Reading an antibody interface with a YmaF family protein

The target is a YmaF family protein from Desulfosporosinus.

Target sequence: MRTGLTHVHSFSFVTSVNDQHSHTIAGQTSLGAAYGVSHVHCYKGTTSWNSGHVHYYSNITGPAIYLADGSHVHCHRGTTAMENNHSHSYCGTDYPSC

Starting antibody Fv, heavy (H:) and light (L:) chains each numbered sequentially: VH: EVQLLESGGGLVQPGGSLRLSCAVSGITVSDYEMNWVRQAPGKGLEWIGIIYDPGSTSYATWAKGRFTISRDNSKNTVYLQMNSLRAEDTAVYYCARDGEDLLSFHTMELWGQGTLVTVSS VL: DIQMTQSPSSVSASVGDRVTITCQSSPSIRFNFLSWYQQKPGKAPKLLIYEASTLESGVPSRFSGSGSGTDFTLTISSLQPEDFATYYCGGYDTDTYKSTFGGGTKVEIK

Predicted structure:
Amino acid sequence: MRTGLTHVHSFSFVTSVNDQHSHTIAGQTSLGAAYGVSHVHCYKGTTSWNSGHVHYYSNITGPAIYLADGSHVHCHRGTTAMENNHSHSYCGTDYPSC
Amino acid sequence: EVQLLESGGGLVQPGGSLRLSCAVSGITVSDYEMNWVRQAPGKGLEWIGIIYDPGSTSYATWAKGRFTISRDNSKNTVYLQMNSLRAEDTAVYYCARDGEDLLSFHTMELWGQGTLVTVSS
Amino acid sequence: DIQMTQSPSSVSASVGDRVTITCQSSPSIRFNFLSWYQQKPGKAPKLLIYEASTLESGVPSRFSGSGSGTDFTLTISSLQPEDFATYYCGGYDTDTYKSTFGGGTKVEIK
């Protein structure tokens, strides 16, 4: 049995431009997993369709960044898998959750 | 019940080709990442490659060019095409599915029983 | 490709002993993508631990994992007869989308 936090984060952000296009990365994370005194979330999916293709992505977030109202966000940073001989970097923040 | 069943192993001559199948039941194969792993007699596990959404693949550097992973969604089956086979390719070949949960993905949570490939003249 | 160096290659121990197996990655990997597998002769491998320290369902609590970055450890706190097996670490690289295994550690019961 896995223990973790009971919340997820929704995310939506745009990749870098490469090969003269970009994609949107959007979805929901896993439940939280303990990480020292904080927690992280796993995520995976495929990007939006653009220029005839999509890219797979998977990674974990950074640790929680708490906001003044007590909710928190996580940073998403990484590189998509290669498709059509290129990939895209991404760096975005998910939506707050409690 | 989810099952992975490898087939297509057997005896093949050096320089030959062979296609292995991993028949998947109990789940839709395209919803998961699927790995091929081999183990030579008395040796350790050796990762070959993976197929992930939307059908893209990654391979160990040693396998690239000789081994090709593909998927047939209508048959719920993953394949390993092996070409230019050599004696050192003699091994049990496993397919393995990634973890059910996002927290366990990129693990090999479920394994088939394996199929033996013997490359010998 | 990531290199996973596992040690020792074998260990001989008695029932009740504490057994420690290490795995070093080059380059470093995120702990979330380090796993441990147990394989008994003639059988497919079985996942024991994922995320470096999280036990898979049904795995006895005498197994534990730890580590981050480049150095990871699997510990069996009190070796049981059924723990005779070969153990492998596995790692996944989020930059290249490739996996690899360590060379394995054979645990023999004296």

All structures and outcomes here come from computation, and no affinity is measured.

1. Q: What follows from changing H:Asp53 to Leu, L:Arg30 to Phe, L:Phe31 to Val and L:Tyr97 to Gln?

A: Predicted affinity is lower. Neither this variant nor its parent, the starting antibody, docks reliably, so contacts cannot explain the drop.

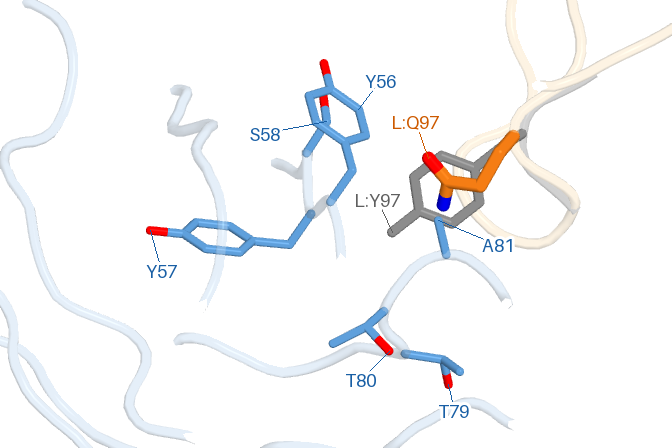
L:Tyr97 to Gln is shown with target Tyr56–Ser58 and Thr79–Ala81, the old side chain gray, the new orange and the target blue. Here and below, any dashes link polar atoms that lie close in one sampled model; the text follows the consensus of the predictions, so the two can differ.

2. Q: How does the parent respond to H:Tyr52 to Val, H:Phe105 to Asp, L:Ser57 to Leu and L:Tyr97 to Thr?

A: Its predicted affinity is lower. Three aromatic loop residues go, but their roles are unreadable without a dependable pose.

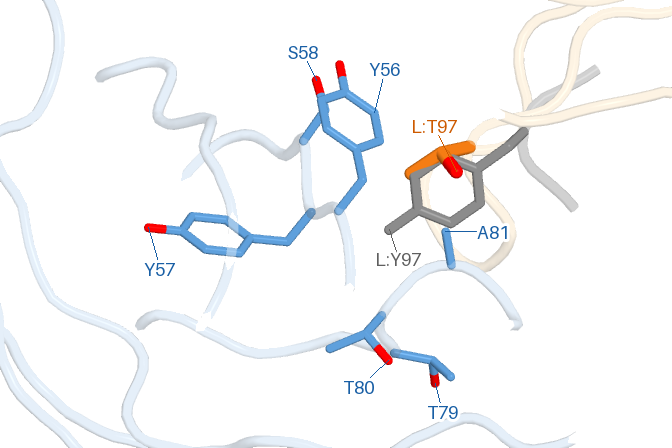
L:Tyr97 to Thr appears with target Tyr56–Ser58 and Thr79–Ala81.

3. Q: What about H:Leu102 to Ser with L:Tyr97 to Thr?

A: The pair gives lower predicted affinity. Both CDR3 loops exchange bulk for a small polar group, and docking remains uncertain.

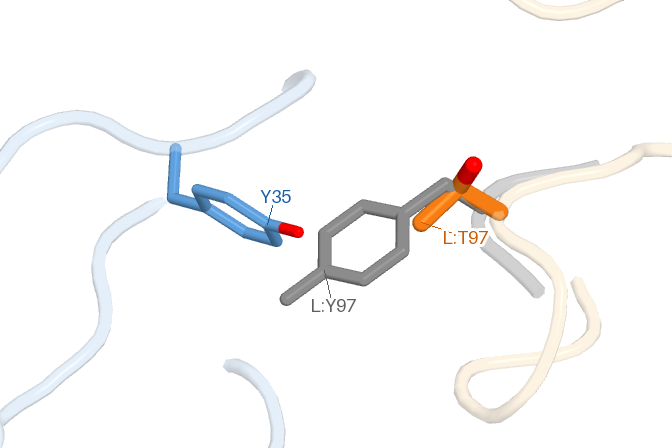
L:Tyr97 to Thr is drawn with target Tyr35, the old binder overlaid on the new pose.

4. Q: What comes of H:Glu33 to Met, L:Ser57 to Phe and L:Tyr92 to Thr?

A: Predicted affinity again ends up lower. CDR-H1 loses a charge and an aromatic ring moves between light-chain loops, with no trustworthy contacts to interpret.

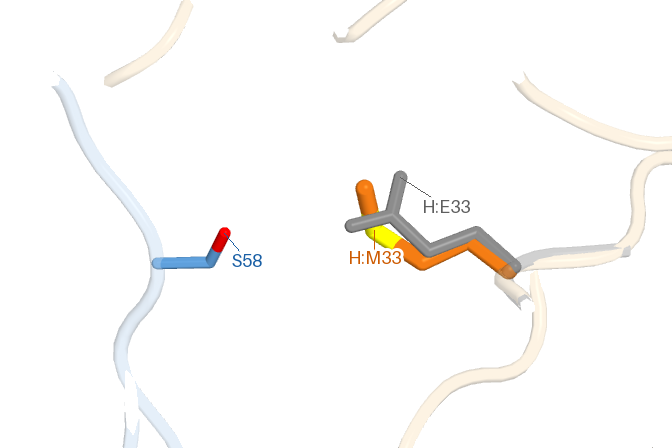
H:Glu33 to Met is drawn with target Ser58, the old binder overlaid on the new pose.

5. Q: How do H:Pro54 to Thr, L:Phe33 to Tyr, L:Thr94 to Asn and L:Tyr97 to Ile fare?

A: They bring lower predicted affinity, unexplained because the pose is still unsettled. The starting antibody remains the parent.

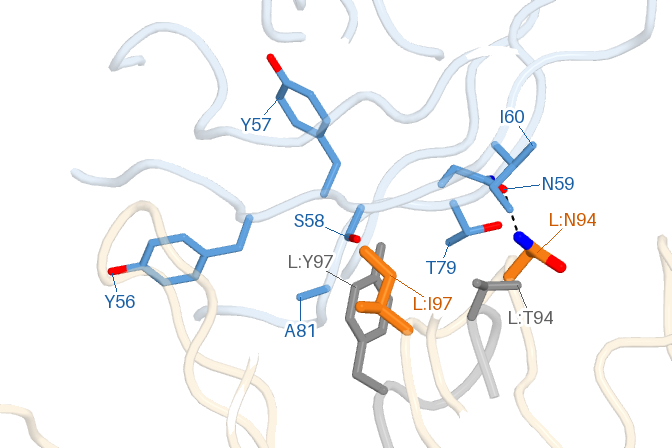
L:Tyr97 to Ile and L:Thr94 to Asn appear with target Tyr56–Ile60, Thr79 and Ala81.

6. Q: What happens with H:Asp98 to Asn, H:Leu103 to Lys, L:Tyr50 to Phe and L:Ser57 to Asn?

A: Predicted affinity is much higher, and this becomes the parent. A credible pose emerges, yet H:Lys103 in CDR-H3 only grazes target Ala34, and the others, including framework L:Phe50, make no consistent contact. The benefit may be indirect, perhaps through loop shape, and cannot be assigned to one substitution.

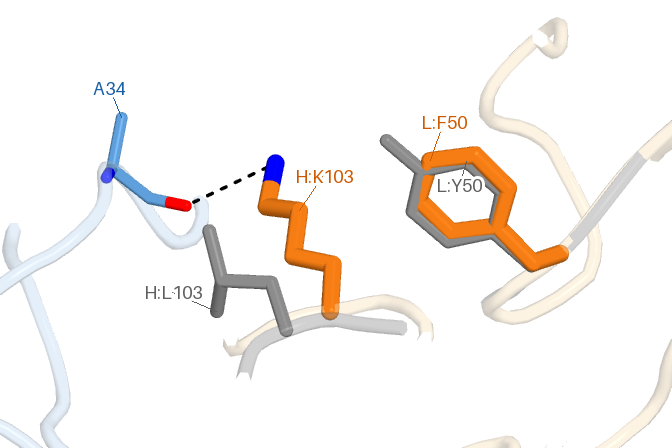
H:Leu103 to Lys and L:Tyr50 to Phe appear with target Ala34, the old binder overlaid on the new pose.

7. Q: What do H:Asp53 to Asn, H:Lys103 to Arg, L:Asn32 to Leu and L:Tyr97 to Pro do?

A: Predicted affinity is far lower, so the parent stays. Reliable docking disappears. In the parent, H:Asp53 rests against target Thr46 and Tyr56, while L:Tyr97 in CDR-L3 lies against target Tyr56, Tyr57, Thr80 and Ala81 and hydrogen-bonds to the Ser58 and Thr79 backbone. Proline lacks that reach and hydroxyl, making it the likeliest cause.

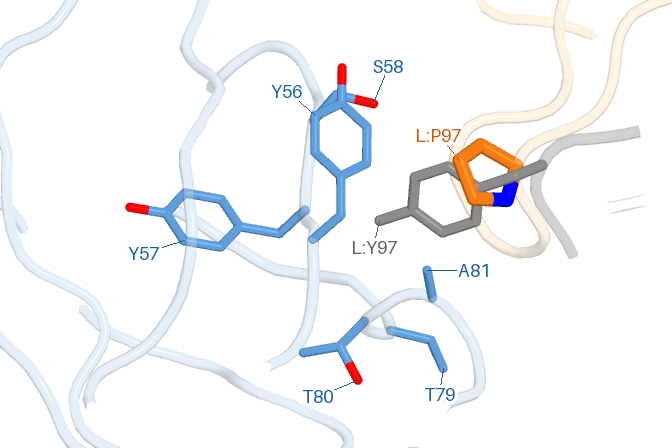
L:Tyr97 to Pro appears with target Tyr56–Ser58 and Thr79–Ala81.

8. Q: What is the effect of H:Phe105 to Met with L:Phe33 to Leu?

A: Predicted affinity is higher, and both carry forward. H:Met105 keeps the ring's contact with target Cys42 but trades Ser58 for Lys44. In CDR-L1, L:Leu33 still meets target Ile60, now joined by L:Phe31, although L:Asp95 loses its hydrogen bond to target Thr79. Slimmer side chains may let the loops settle against these strands.

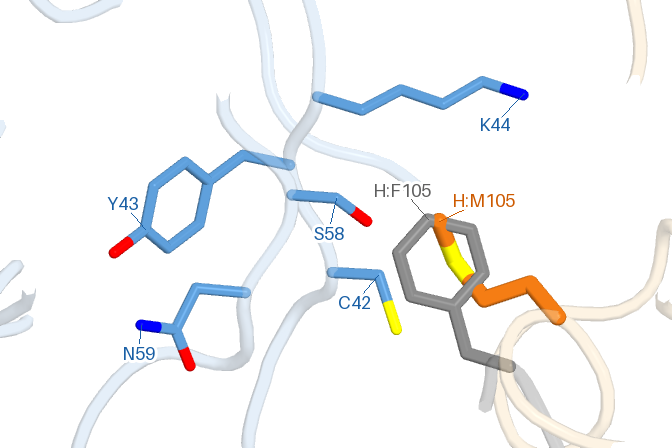
H:Phe105 to Met appears with target Cys42–Lys44, Ser58 and Asn59.

9. Q: How do H:Ser56 to Thr, H:Lys103 to Phe and H:His106 to Phe compare with that parent?

A: Higher predicted affinity makes this the new parent. Each exchanges a hydrogen bond for packing. H:Thr56 leaves target Glu83 for Tyr56, H:Phe103 leaves the target Ala34 backbone for Tyr35 and Ile60, and H:Phe106 leaves target Ser58 for Asn59 and Ile60. H:Glu33 also gains a salt bridge to target Lys44. Burying nonpolar Ile60 plausibly helps, though no substitution is isolated.

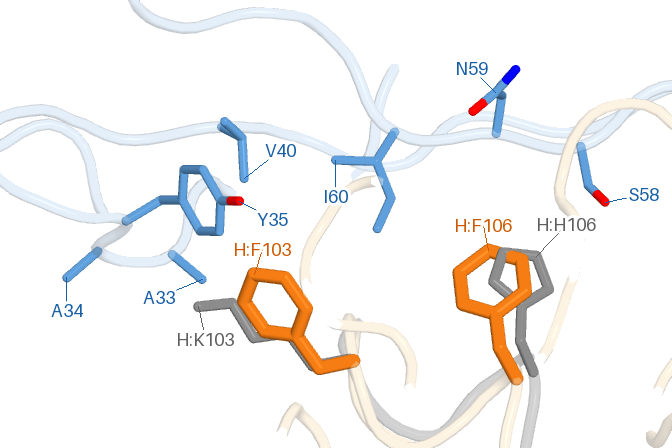
H:Lys103 to Phe and H:His106 to Phe appear with target Ala33–Tyr35, Val40 and Ser58–Ile60.

10. Q: What results from L:Thr54 to Gln and L:Asp95 to Glu?

A: Predicted affinity is essentially unchanged, and neither is kept. L:54 stays clear of the target. Where L:Asp95 brushes target Gly78 and Thr79, the longer glutamate hydrogen-bonds to Thr79, perhaps merely replacing bonds to water.

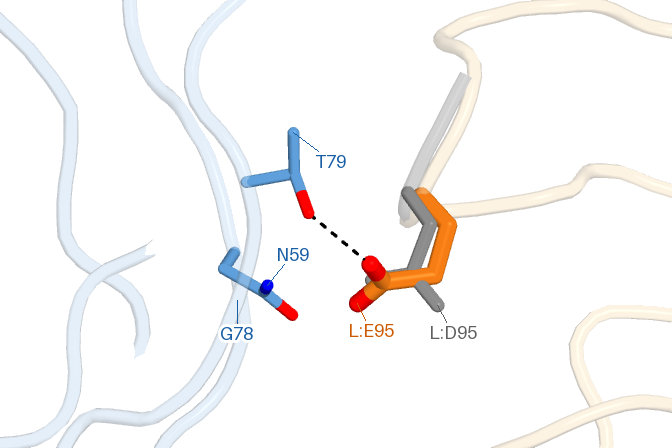
L:Asp95 to Glu appears with target Asn59, Gly78 and Thr79.

11. Q: And H:Tyr52 to Phe, H:Thr56 to Val and L:Phe31 to Tyr?

A: Predicted affinity holds steady, leaving the parent in place. Both CDR-H2 residues still press against target Tyr56, suggesting their hydroxyls are dispensable. L:Tyr31 retains target Ile60 and hydrogen-bonds to its backbone but loses Thr61, apparently an even trade.

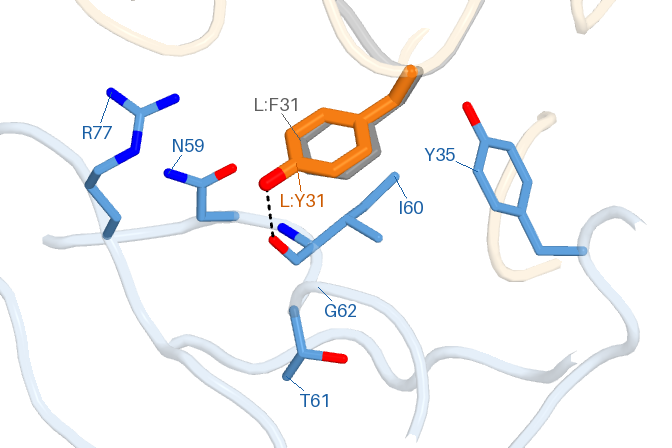
L:Phe31 to Tyr appears with target Tyr35, Asn59–Gly62 and Arg77.

12. Q: Where do H:Phe106 to Trp and L:Tyr97 to Leu lead?

A: To lower predicted affinity, so both are dropped. H:Trp106 adds target Ser58 to Asn59 and Ile60, but neighboring H:Leu102 and H:Met105 lose contacts, possibly through crowding. L:Leu97 retains only target Ser58 and Ala81, forfeiting tyrosine's backbone hydrogen bonds, which probably costs more.

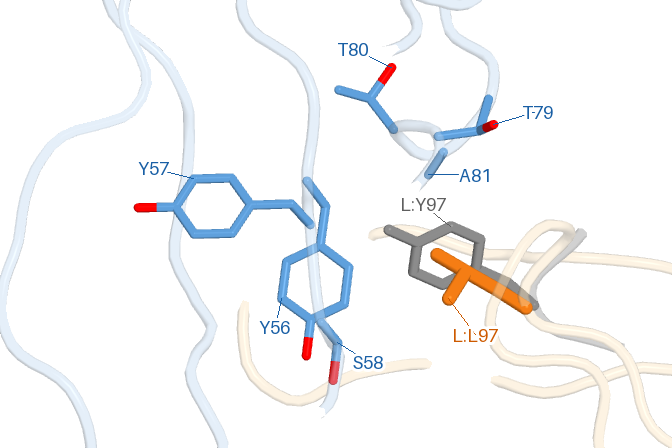
L:Tyr97 to Leu appears with target Tyr56–Ser58 and Thr79–Ala81.

13. Q: What follows H:Thr56 to Ser, H:Leu102 to Ser, L:Phe31 to Tyr and L:Leu33 to Phe?

A: Predicted affinity comes out lower than the parent's, which stays. H:Leu102 nestles among target Val40, His41, Cys42 and Ile60, whereas serine only skims Ser30, Leu31 and Cys42. Uncovering that largely nonpolar patch is a likely penalty. However, L:Tyr31 also shifts to target Tyr35, and the other substitutions undo parts of steps 8 and 9.

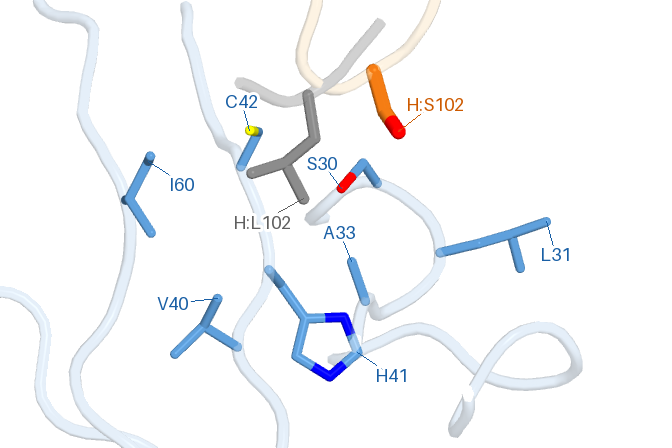
H:Leu102 to Ser appears with target Ser30, Leu31, Ala33, Val40–Cys42 and Ile60.

14. Q: What do H:Tyr52 to Leu, H:Met105 to Phe, L:Phe31 to Met and L:Tyr92 to Trp yield?

A: A variant with lower predicted affinity, which is set aside. H:Leu52 keeps target Tyr56, and H:Phe105 reaches target Cys42 and Lys44. But L:Met31 abandons target Ile60 and Thr61, L:Trp92 loses a faint touch on target Ser58, and H:Leu102 slips off Ile60. Thinner coverage of Ile60 may explain the decline.

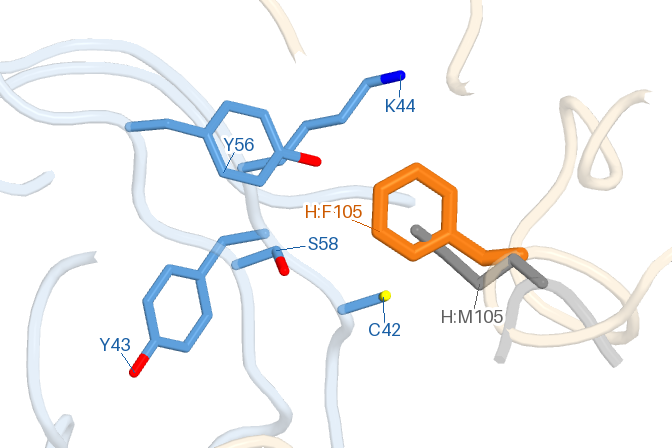
H:Met105 to Phe appears with target Cys42–Lys44, Tyr56 and Ser58.

15. Q: How does H:Pro54 to Ala combine with L:Tyr97 to Val?

A: Predicted affinity is sharply lower, and the parent stands. H:Ala54 keeps target Tyr56 but loses Thr46. L:Val97 reaches only target Tyr56 and Ala81, without hydrogen bonds, echoing step 12. A new salt bridge from H:Asp53 to target Lys44 evidently cannot compensate.

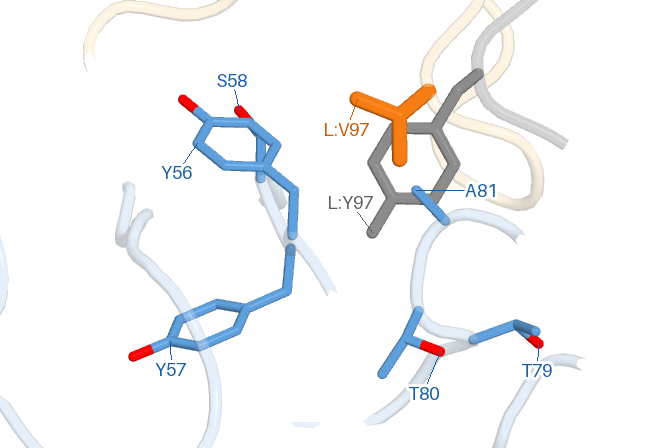
L:Tyr97 to Val appears with target Tyr56–Ser58 and Thr79–Ala81.

16. Q: What happens with H:Thr56 to Asp and L:Glu51 to Tyr?

A: Much lower predicted affinity follows, and neither is adopted. H:Asp56 leaves target Tyr56 and sits beside Glu83, where like charges probably repel. H:Pro54 also loses target Thr46 and Tyr56. In CDR-L2, L:Tyr51 exchanges a glancing contact with target Tyr35 for a hydrogen bond to the Ala34 backbone, and its separate effect is unknown.

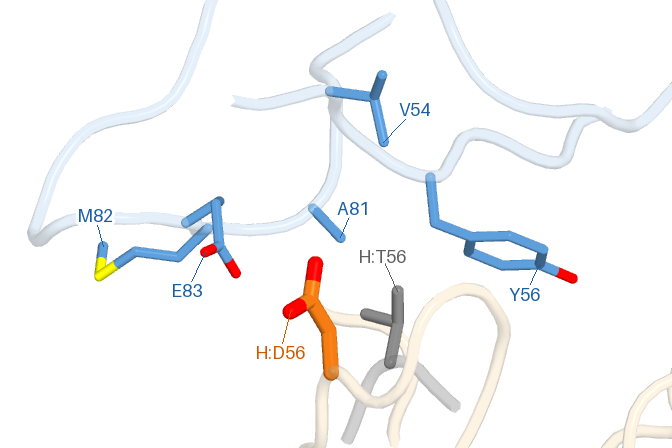
H:Thr56 to Asp appears with target Val54, Tyr56 and Ala81–Glu83.

The best design is that of step 9, combining the substitutions of steps 6, 8 and 9. Its predicted affinity is far higher than the starting antibody's, with moderate confidence in the modelled interface.

Final sequence: VH: EVQLLESGGGLVQPGGSLRLSCAVSGITVSDYEMNWVRQAPGKGLEWIGIIYDPGTTSYATWAKGRFTISRDNSKNTVYLQMNSLRAEDTAVYYCARNGEDLFSMFTMELWGQGTLVTVSS VL: DIQMTQSPSSVSASVGDRVTITCQSSPSIRFNLLSWYQQKPGKAPKLLIFEASTLENGVPSRFSGSGSGTDFTLTISSLQPEDFATYYCGGYDTDTYKSTFGGGTKVEIK

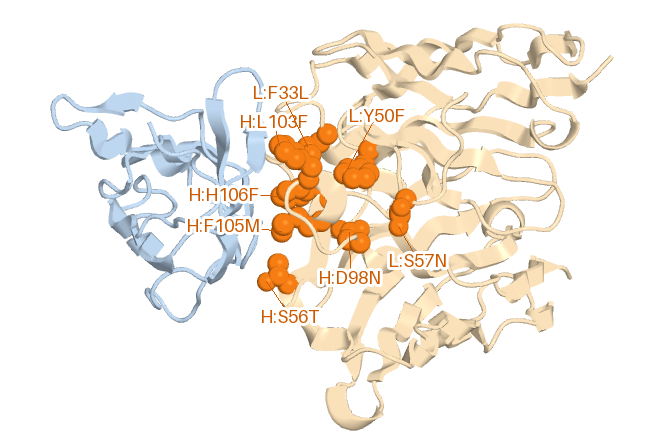
The final complex shows the target in pale blue, the binder in pale orange and side chains differing from the start as orange spheres.

The predictions favor nonpolar coverage of target Ile60 and its surroundings: leucine at H:102 and L:33, phenylalanine at H:103 and H:106, and an aromatic ring at L:31, with H:Met105 against target Cys42. They favor tyrosine at L:97, whose ring and backbone hydrogen bonds span target Tyr56–Ser58 and Thr79–Ala81. Target Tyr56 suits an aromatic H:52, proline at H:54 and threonine or valine at H:56, while H:Glu33 pairs with target Lys44.

Although every substitution is tested in company, the predictions argue against replacing L:Tyr97, shrinking H:Leu102, placing an acid near target Glu83, or expecting an extra hydrogen bond to make up for lost packing.